Mutations in a nanobody against a DUF2829 domain-containing protein

The target is a DUF2829 domain-containing protein, and the binder is a nanobody of 122 residues. Residues are numbered sequentially along each chain as shown.

Target sequence: MNIRDAVREAERVGAKGIEREPYGLFIKPTNTTDCCIICTPWKKVPRWEPNYDDLASDDWYVVPEKGSDKNV
Starting nanobody, the first running best: QVQLVESGGGLVQAGASLRLSCAASGSALDDPDASVGWYRQAPGKQRELVAAIQVYNDNTNYADSVKGRFTISRDRAKNMVYLQMNSLKPEDTAVYYCNFLSIRGRRYYHSWGQGTQVTVSS

Here is the predicted structure of the unmutated complex.
């Protein structure tokens, strides 16, 4: 899905955020001064600076909360 | 920036094993914010993550399709990352890419190798 639909779906289901590359890093969208946050298990980097490809890509998907799926 | 060179690909029969190697340039594997891993791309399919190892703590992640068959490891002293592939199946046929994921400032970056072909015949 594109980034717009991924962000909206993540909000709808209460997900951690969105990602393009599974198994490592995800983006947490916010409406705060932190903006969108790059998240890894040990680091959070606020105010992510997306490039053109990040914005134009259709390979975004939602990262469920641990336990939100109960099976993953 | 980071340069990655894969080796160890080839043509094998189903059930065989292969070990892929990735040589990383400089001190790439000393970056605690980095992940190093293997992606693959079969013809007509999107590139997918196979296995990754986080530099900080050596935690590993695997795609469900390879769990129990593939093992990622690294040798920090030699700046090498390995993928041991056991019990290979025809569906494992792909170009395998070494990948280095890092965070700099407020952006993240992938660095890719040139890829190595793995072909598994039935």
């Amino acid at each position: 899905m594109n980034i717009r639909d991924a962000v909206r779906e993540a909000e709808r289901v209460g997900a951690k955020g969105i990602e393009r590359e599974p198994y490592g890093l995800f983006i947490k969208p916010t409406n705060t001064t932190d903006c969108c946050i790059i998240c890894t298990p040990w680091k959070k980097v606020p105010r992510w600076e997306p490039n053109y490809d990040d914005l134009a890509s259709d390979d975004w998907y939602v990262v469920p909360e641990k336990g939100s799926d109960k099976n993953v | 920036q980071v340069q990655l060179v894969e080796s160890g690909g080839g043509l094998v029969q189903a059930g065989a094993s292969l070990r892929l190697s990735c040589a990383a340039s400089g001190s790439a594997l000393d970056d605690p914010d980095a992940s190093v891993g293997w992606y693959r791309q079969a013809p007509g399919k999107q590139r997918e993550l196979v296995a990754a190892i986080q530099v900080y703590n050596d935690n590993t992640n695997y795609a469900d399709s390879v769990k129990g068959r593939f093992t990622i490891s690294r040798d920090r002293a030699k700046n090498m990352v390995y993928l041991q592939m056991n019990s290979l199946k025809p569906e494992d046929t792909a170009v395998y890419y070494c990948n280095f994921l890092s965070i700099r400032g407020r952006r993240y970056y992938h660095s890719w190798g040139q890829g190595t072909q793995v072909t598994v015949s039935s």

The structures are computed models, and whether a mutation raises, lowers or preserves binding is likewise judged by computation, not by measurement.

1. The first design carries N61F in CDR2 and G105S in CDR3. For the N61F/G105S variant, the predicted binding affinity holds steady, and the running best stays as it was. N61 has no steady contact with the target, whereas F61 lies against the target's P41 and W42. G105 only brushes V45, and S105 only brushes E49. Elsewhere, the binder's I103 gains contact with I38, while Y108 loses its hydrogen bond to D54. The new nonpolar contact may be offset by that loss, but the contacts do not settle the matter.

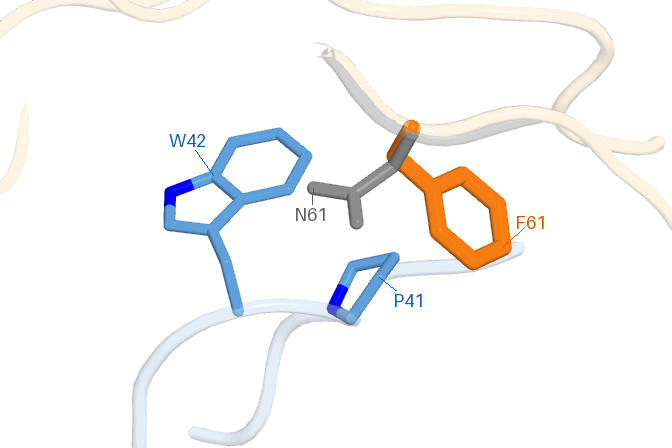
Close-up of N61F with target residues P41 and W42; the old side chain is gray, the new one orange and the target blue. Dashes in these pictures mark polar contacts in a single prediction; the text follows the consensus of the predictions, so the two can differ.

2. The next design places two acidic residues near the target's W42: S35E in CDR1 and Q54E in CDR2. Predicted target engagement is comparable to that of the running best, which is retained. S35 makes only marginal contact with W42, and E35 makes a fuller one. Q54 already rests against W42, and E54 does the same. The binding pose shifts, and the binder's N61 now reaches W42 too. Neither new negative charge forms a salt bridge, which may be why the added contact brings no predicted gain.

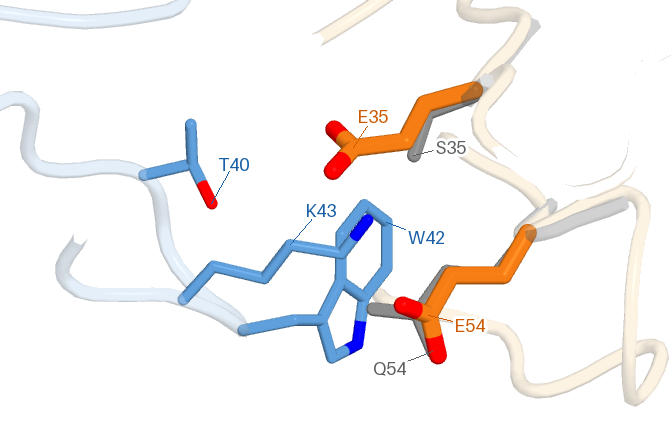
Close-up of S35E and Q54E with target residues T40, W42 and K43.

3. Two CDR3 positions change in L101Y/Y108A. Benchmarked against the running best, this variant is predicted to rank lower for binding, so it is set aside. In the running best, L101 touches the target's L25, and Y108 covers L25, I38 and W48 while hydrogen-bonding to D54. The model of the new complex is too uncertain for its contacts to be read. Alanine lacks the ring that Y108 offers this largely nonpolar patch, a probable part of the loss, though L101Y may contribute.

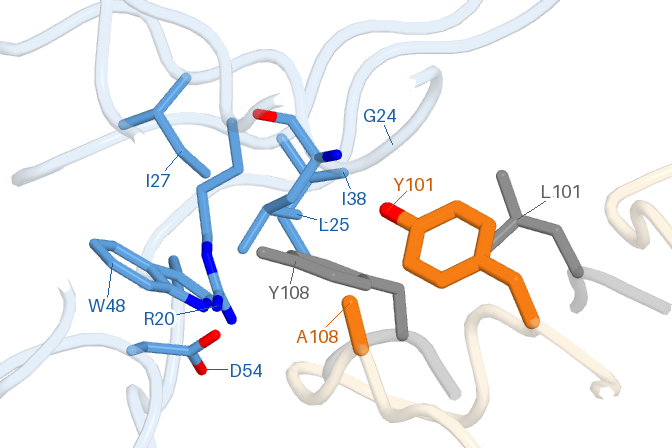
Close-up of L101Y and Y108A with target residues R20, G24, L25, I27, I38, W48 and D54.

4. Position 108 changes again in G105Y/Y108V. Once these mutations are introduced, the modelled interaction between binder and target persists at about the same strength, and the running best is unchanged. V108 keeps the contacts with L25 and I38 but gives up W48 and the hydrogen bond to D54. Y105 merely grazes E49, much as G105 grazes V45. The pose shifts: D33 loses its salt bridge with the target's K43, while the binder's N61 gains W42, I103 gains I38 and W112 gains Y23. Valine, being nonpolar, plausibly still suits L25 and I38.

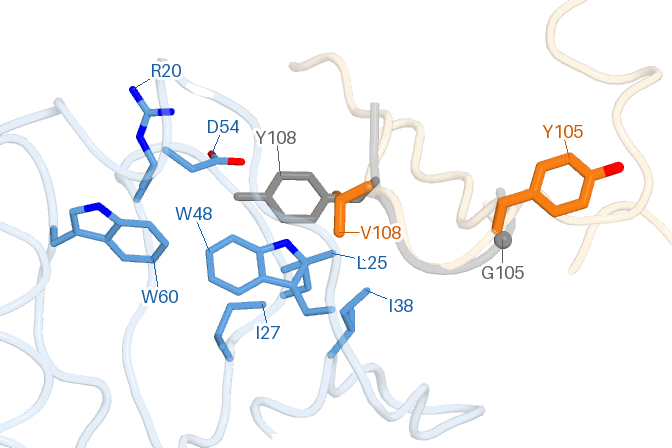
Close-up of G105Y and Y108V with target residues R20, L25, I27, I38, W48, D54 and W60.

5. The design R107I/Y108D alters two neighbours in CDR3. The predicted direction of binding is downward, and steeply so; the running best stands. R107 lies against the target's E49, and Y108 holds the L25, I38 and W48 patch with its hydrogen bond to D54. No dependable placement emerges for the replacements. An aspartate at 108 would bring a negative charge to nonpolar surroundings that also include the acidic D54, a likely source of trouble. Isoleucine also removes the positive charge near E49, and the two effects cannot be separated.

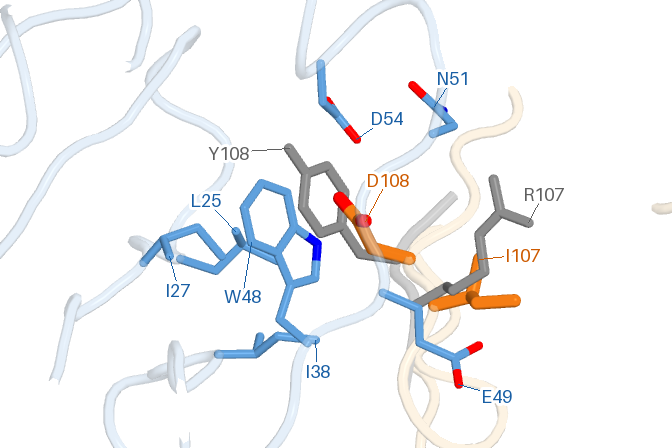
Close-up of R107I and Y108D with target residues L25, I27, I38, W48, E49, N51 and D54.

6. In G105W/R106Y, a bulky ring replaces glycine and a tyrosine replaces arginine. Engineered into the running best, these mutations are predicted to loosen binding, and they are not kept. G105 contributes little beyond a slight touch on V45. R106 does much more: it contacts the target's R47 and E49, forms a salt bridge with E49 and pairs with E49 backbone to backbone. The new pose is not reliable enough to show what survives. Tyrosine cannot replace the positive charge facing E49, which may account for part of the decline; the share due to G105W is unknown.

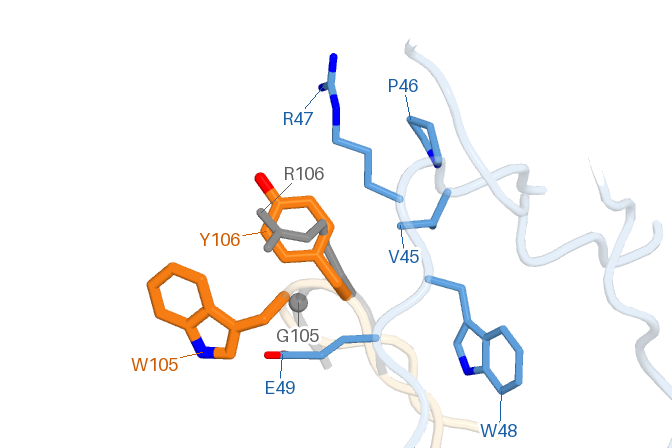
Close-up of G105W and R106Y with target residues V45, P46, R47, W48 and E49.

7. A single mutation, Q54R, tests a positive charge in CDR2. For the Q54R variant, the predicted binding affinity holds steady, and the running best remains in place. Q54 rests against the target's W42, and R54 does likewise, with no other change in contacts. Arginine's long side chain can evidently preserve this contact in the model, but its charge finds no acidic partner there.

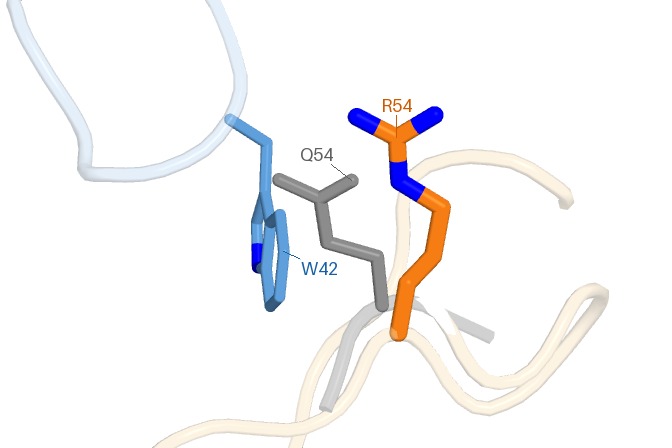
Close-up of Q54R with target residue W42.

8. V55T, also in CDR2, is again a single mutation. Predicted target engagement is improved relative to the running best, so V55T is carried forward. Neither V55 nor T55 has a steady contact with the target, so any benefit must be indirect. Elsewhere, the side chain of the binder's Y39 gains a hydrogen bond to the backbone of Y23, L101 reaches W42 and R106 reaches V45, while Y108 loses its hydrogen bond to D54. These gains accompany the improvement, but the contacts do not show how threonine brings them about.

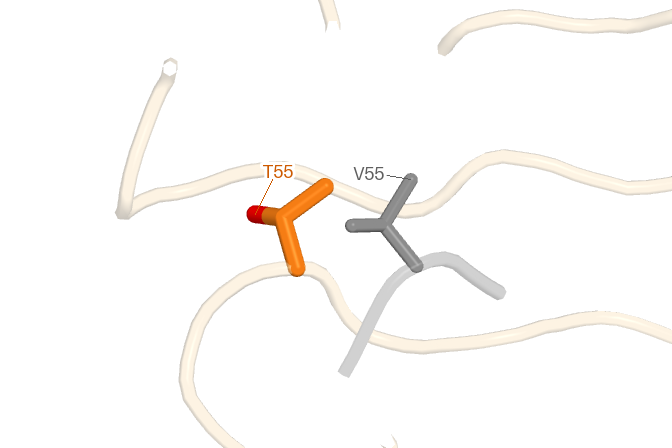
Close-up of V55T, with no target residue close enough to be drawn.

9. D33T removes an acidic residue from CDR1. Benchmarked against the running best, which now contains T55, the D33T variant is predicted to rank lower for binding and is dropped. D33 forms a salt bridge with the target's K43 and a hydrogen bond to W42; T33 has no steady contact. The binder's W112 gains a hydrogen bond to E21, but R106 loses V45. Threonine carries no charge to pair with K43, the likeliest reason for the decline.

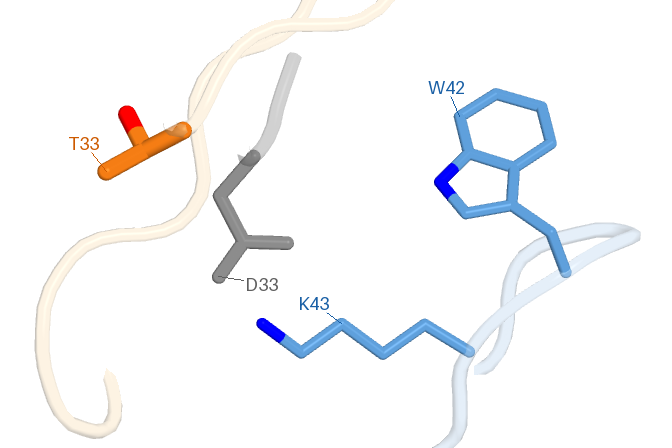
Close-up of D33T with target residues W42 and K43.

10. The design R106S/Y108P changes two CDR3 residues with extensive contacts. Once these mutations are introduced, the predicted interaction between binder and target weakens greatly, and the running best is retained. R106 touches V45, R47 and E49, forms a salt bridge with E49 and hydrogen-bonds through its side chain to the backbone of R47. Y108 covers L25, I38 and W48. The replacements cannot be placed with confidence. Serine is short and uncharged, and proline has no aromatic ring, so both contact areas are probably poorly served; the pair does not reveal which loss matters more.

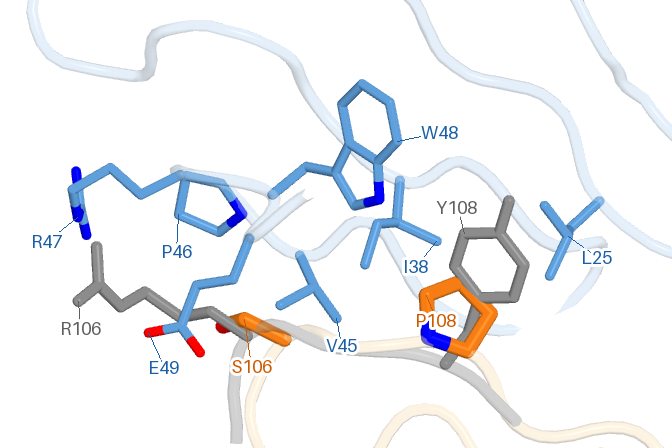
Close-up of R106S and Y108P with target residues L25, I38, V45, P46, R47, W48 and E49.

11. D33L/L101V combines a CDR1 and a CDR3 mutation. The predicted direction of binding is downward, and neither mutation is kept. D33 again gives up its salt bridge with K43 and its hydrogen bond to W42, while L101 gives up L25 and W42. Neither L33 nor V101 finds a steady contact. The pose shifts, and Y39 loses its contacts with the target's Y23. The binder's own R47 gains P22, I103 gains V45, and R106 exchanges V45 for W48. Leucine cannot pair with the charge on K43, a reasonable partial explanation, although the smaller valine may also matter.

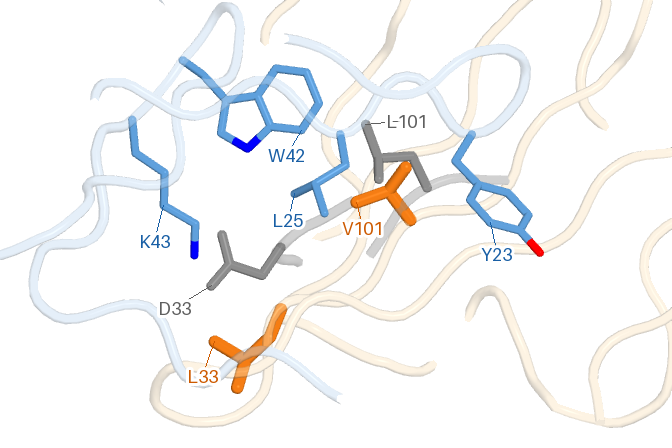
Close-up of D33L and L101V with target residues Y23, L25, W42 and K43.

12. Both neighbouring arginines are replaced in R106H/R107N. Engineered into the running best, these mutations are predicted to preserve binding, with no gain to carry forward. H106 loses the salt bridge with E49 and the contact with V45, but its side chain hydrogen-bonds to the backbone of P46 and R47, and the backbone pairing with E49 remains. N107 exchanges a salt bridge with E49 for hydrogen bonds to W48 and to the backbone of E49. Y108 loses W48. The new hydrogen bonds may compensate for the lost charge pairs.

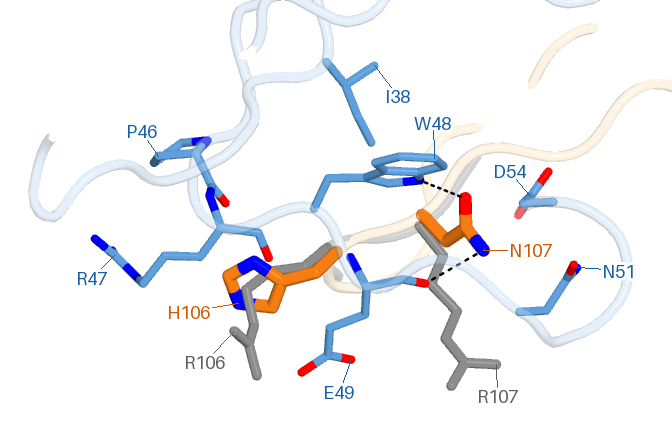
Close-up of R106H and R107N with target residues I38, P46, R47, W48, E49, N51 and D54.

13. S35R in CDR1 is joined by Y56A in CDR2. For the S35R/Y56A variant, the predicted binding affinity improves, and both mutations enter the running best. S35 touches the target's W42; R35 keeps that contact and adds a side-chain hydrogen bond to the backbone of Y23. Position 56 has no steady contact before or after. The binder's I103 also gains T40. Arginine's longer, polar side chain offers a plausible reason for the gain, but Y56A has not been tested apart from it.

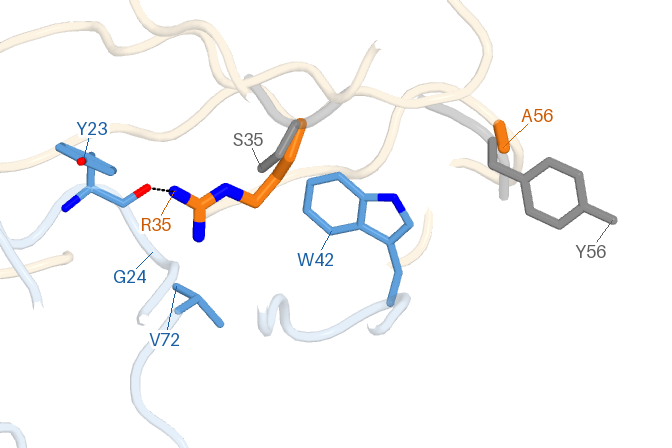
Close-up of S35R and Y56A with target residues Y23, G24, W42 and V72.

14. A52G/Y108R places a positive charge where CDR3 has a tyrosine. Predicted target engagement is reduced relative to the running best, which is unchanged. Y108 contacts Y23, L25, I38 and W48, and hydrogen-bonds to Y23 and D54. R108 forms salt bridges with E21 and D54 but keeps only L25 from the nonpolar patch, and it sits near the like-charged R20. G52 barely meets Y23. The pose shifts: D33 gains a hydrogen bond to T40, R35 exchanges W42 for Y23 and G24, and Y39 loses Y23. The new charge pairs apparently do not repay the lost aromatic contact, though A52G may also play a part.

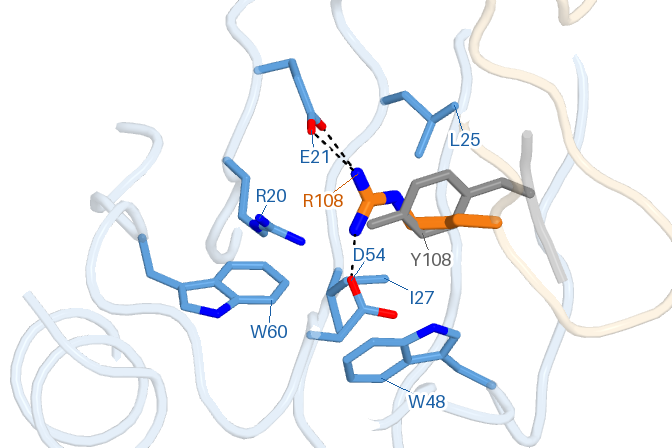
Close-up of Y108R with target residues R20, E21, L25, I27, W48, D54 and W60.

15. Q54I/R106H pairs a nonpolar CDR2 residue with a histidine in CDR3. Benchmarked against the running best, this variant is predicted to rank about equally for binding, so nothing is carried forward. I54 keeps W42 and adds the target's V72, while the binder's N61 gains N71. H106 loses V45 and the salt bridge with E49, but bonds to the backbone of P46 and R47 and keeps its backbone pairing with E49. The added nonpolar contact may balance the lost charge pair.

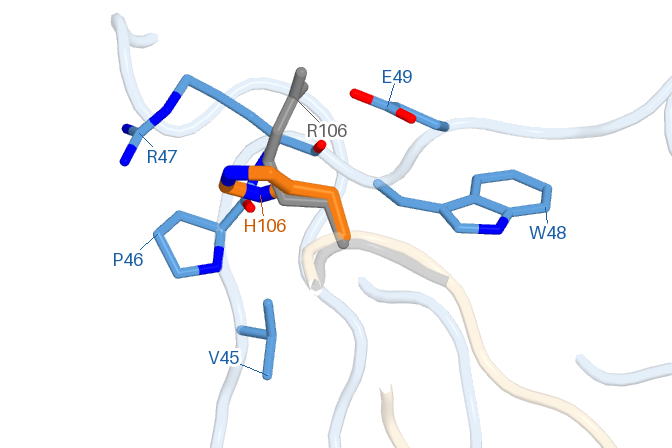
Close-up of R106H with target residues V45, P46, R47, W48 and E49.

16. Q54L in CDR2 is combined with H110V in CDR3. Once both are introduced, the predicted interaction between binder and target strengthens, and the pair joins the running best. Q54 touches W42; L54 touches W42 and V72. H110 and V110 both contact the target's Y23, and the binder's N61 gains K70. Leucine's nonpolar side chain suits W42 and V72, which may help, but the two mutations are not separated.

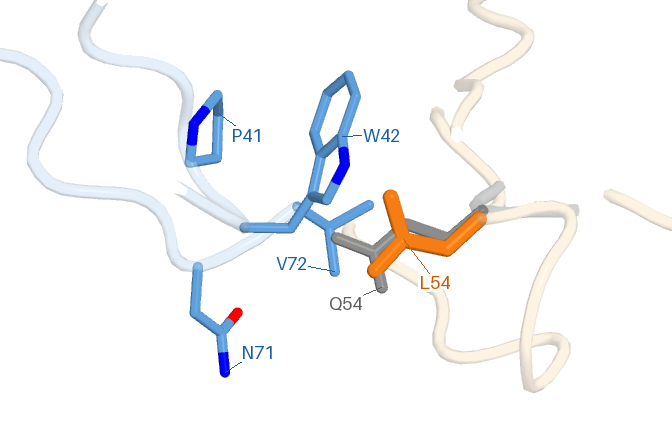
Close-up of Q54L with target residues P41, W42, N71 and V72.

The overall best design carries S35R, Q54L, V55T, Y56A and H110V. It is predicted to bind far better than the starting nanobody, with moderate confidence in its modelled interface.

Final nanobody: QVQLVESGGGLVQAGASLRLSCAASGSALDDPDARVGWYRQAPGKQRELVAAILTANDNTNYADSVKGRFTISRDRAKNMVYLQMNSLKPEDTAVYYCNFLSIRGRRYYVSWGQGTQVTVSS

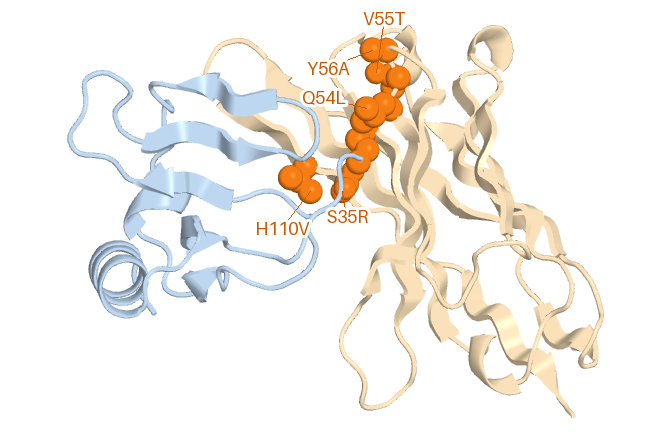
The whole final complex, with the target pale blue, the binder pale orange and the side chains that differ from the start shown as orange spheres.

What this target wants from a binder

The predictions favor a large aromatic residue at 108, set against the target's L25, I38 and W48. Valine is tolerated in one pair, whereas alanine, aspartate, proline and arginine all occur in weaker designs, each with a second mutation. At 106, they favor a side chain that can hydrogen-bond to the target's backbone near R47: arginine also pairs with E49, and histidine is tolerated twice, but tyrosine and serine appear only in weaker pairs. Arginine or asparagine serves at 107; isoleucine is seen only in a much weaker pair.

Aspartate is favored at 33, opposite K43. Threonine alone is predicted to weaken binding, and leucine does so in a pair, although one design loses this salt bridge without a predicted cost. Leucine at 101 is best left alone, since both designs that change it fall, each with a partner mutation.

Around W42, position 54 is forgiving: glutamate, arginine and isoleucine all keep the contact without a predicted gain, and leucine belongs to an improved pair. Arginine at 35 and valine at 110 likewise come from improved pairs, so their separate worth is unproven. Threonine at 55 is favored on its own evidence, though its contacts do not explain why. Above all, the predictions advise against giving up the aromatic contact at 108 or the acidic partner for K43.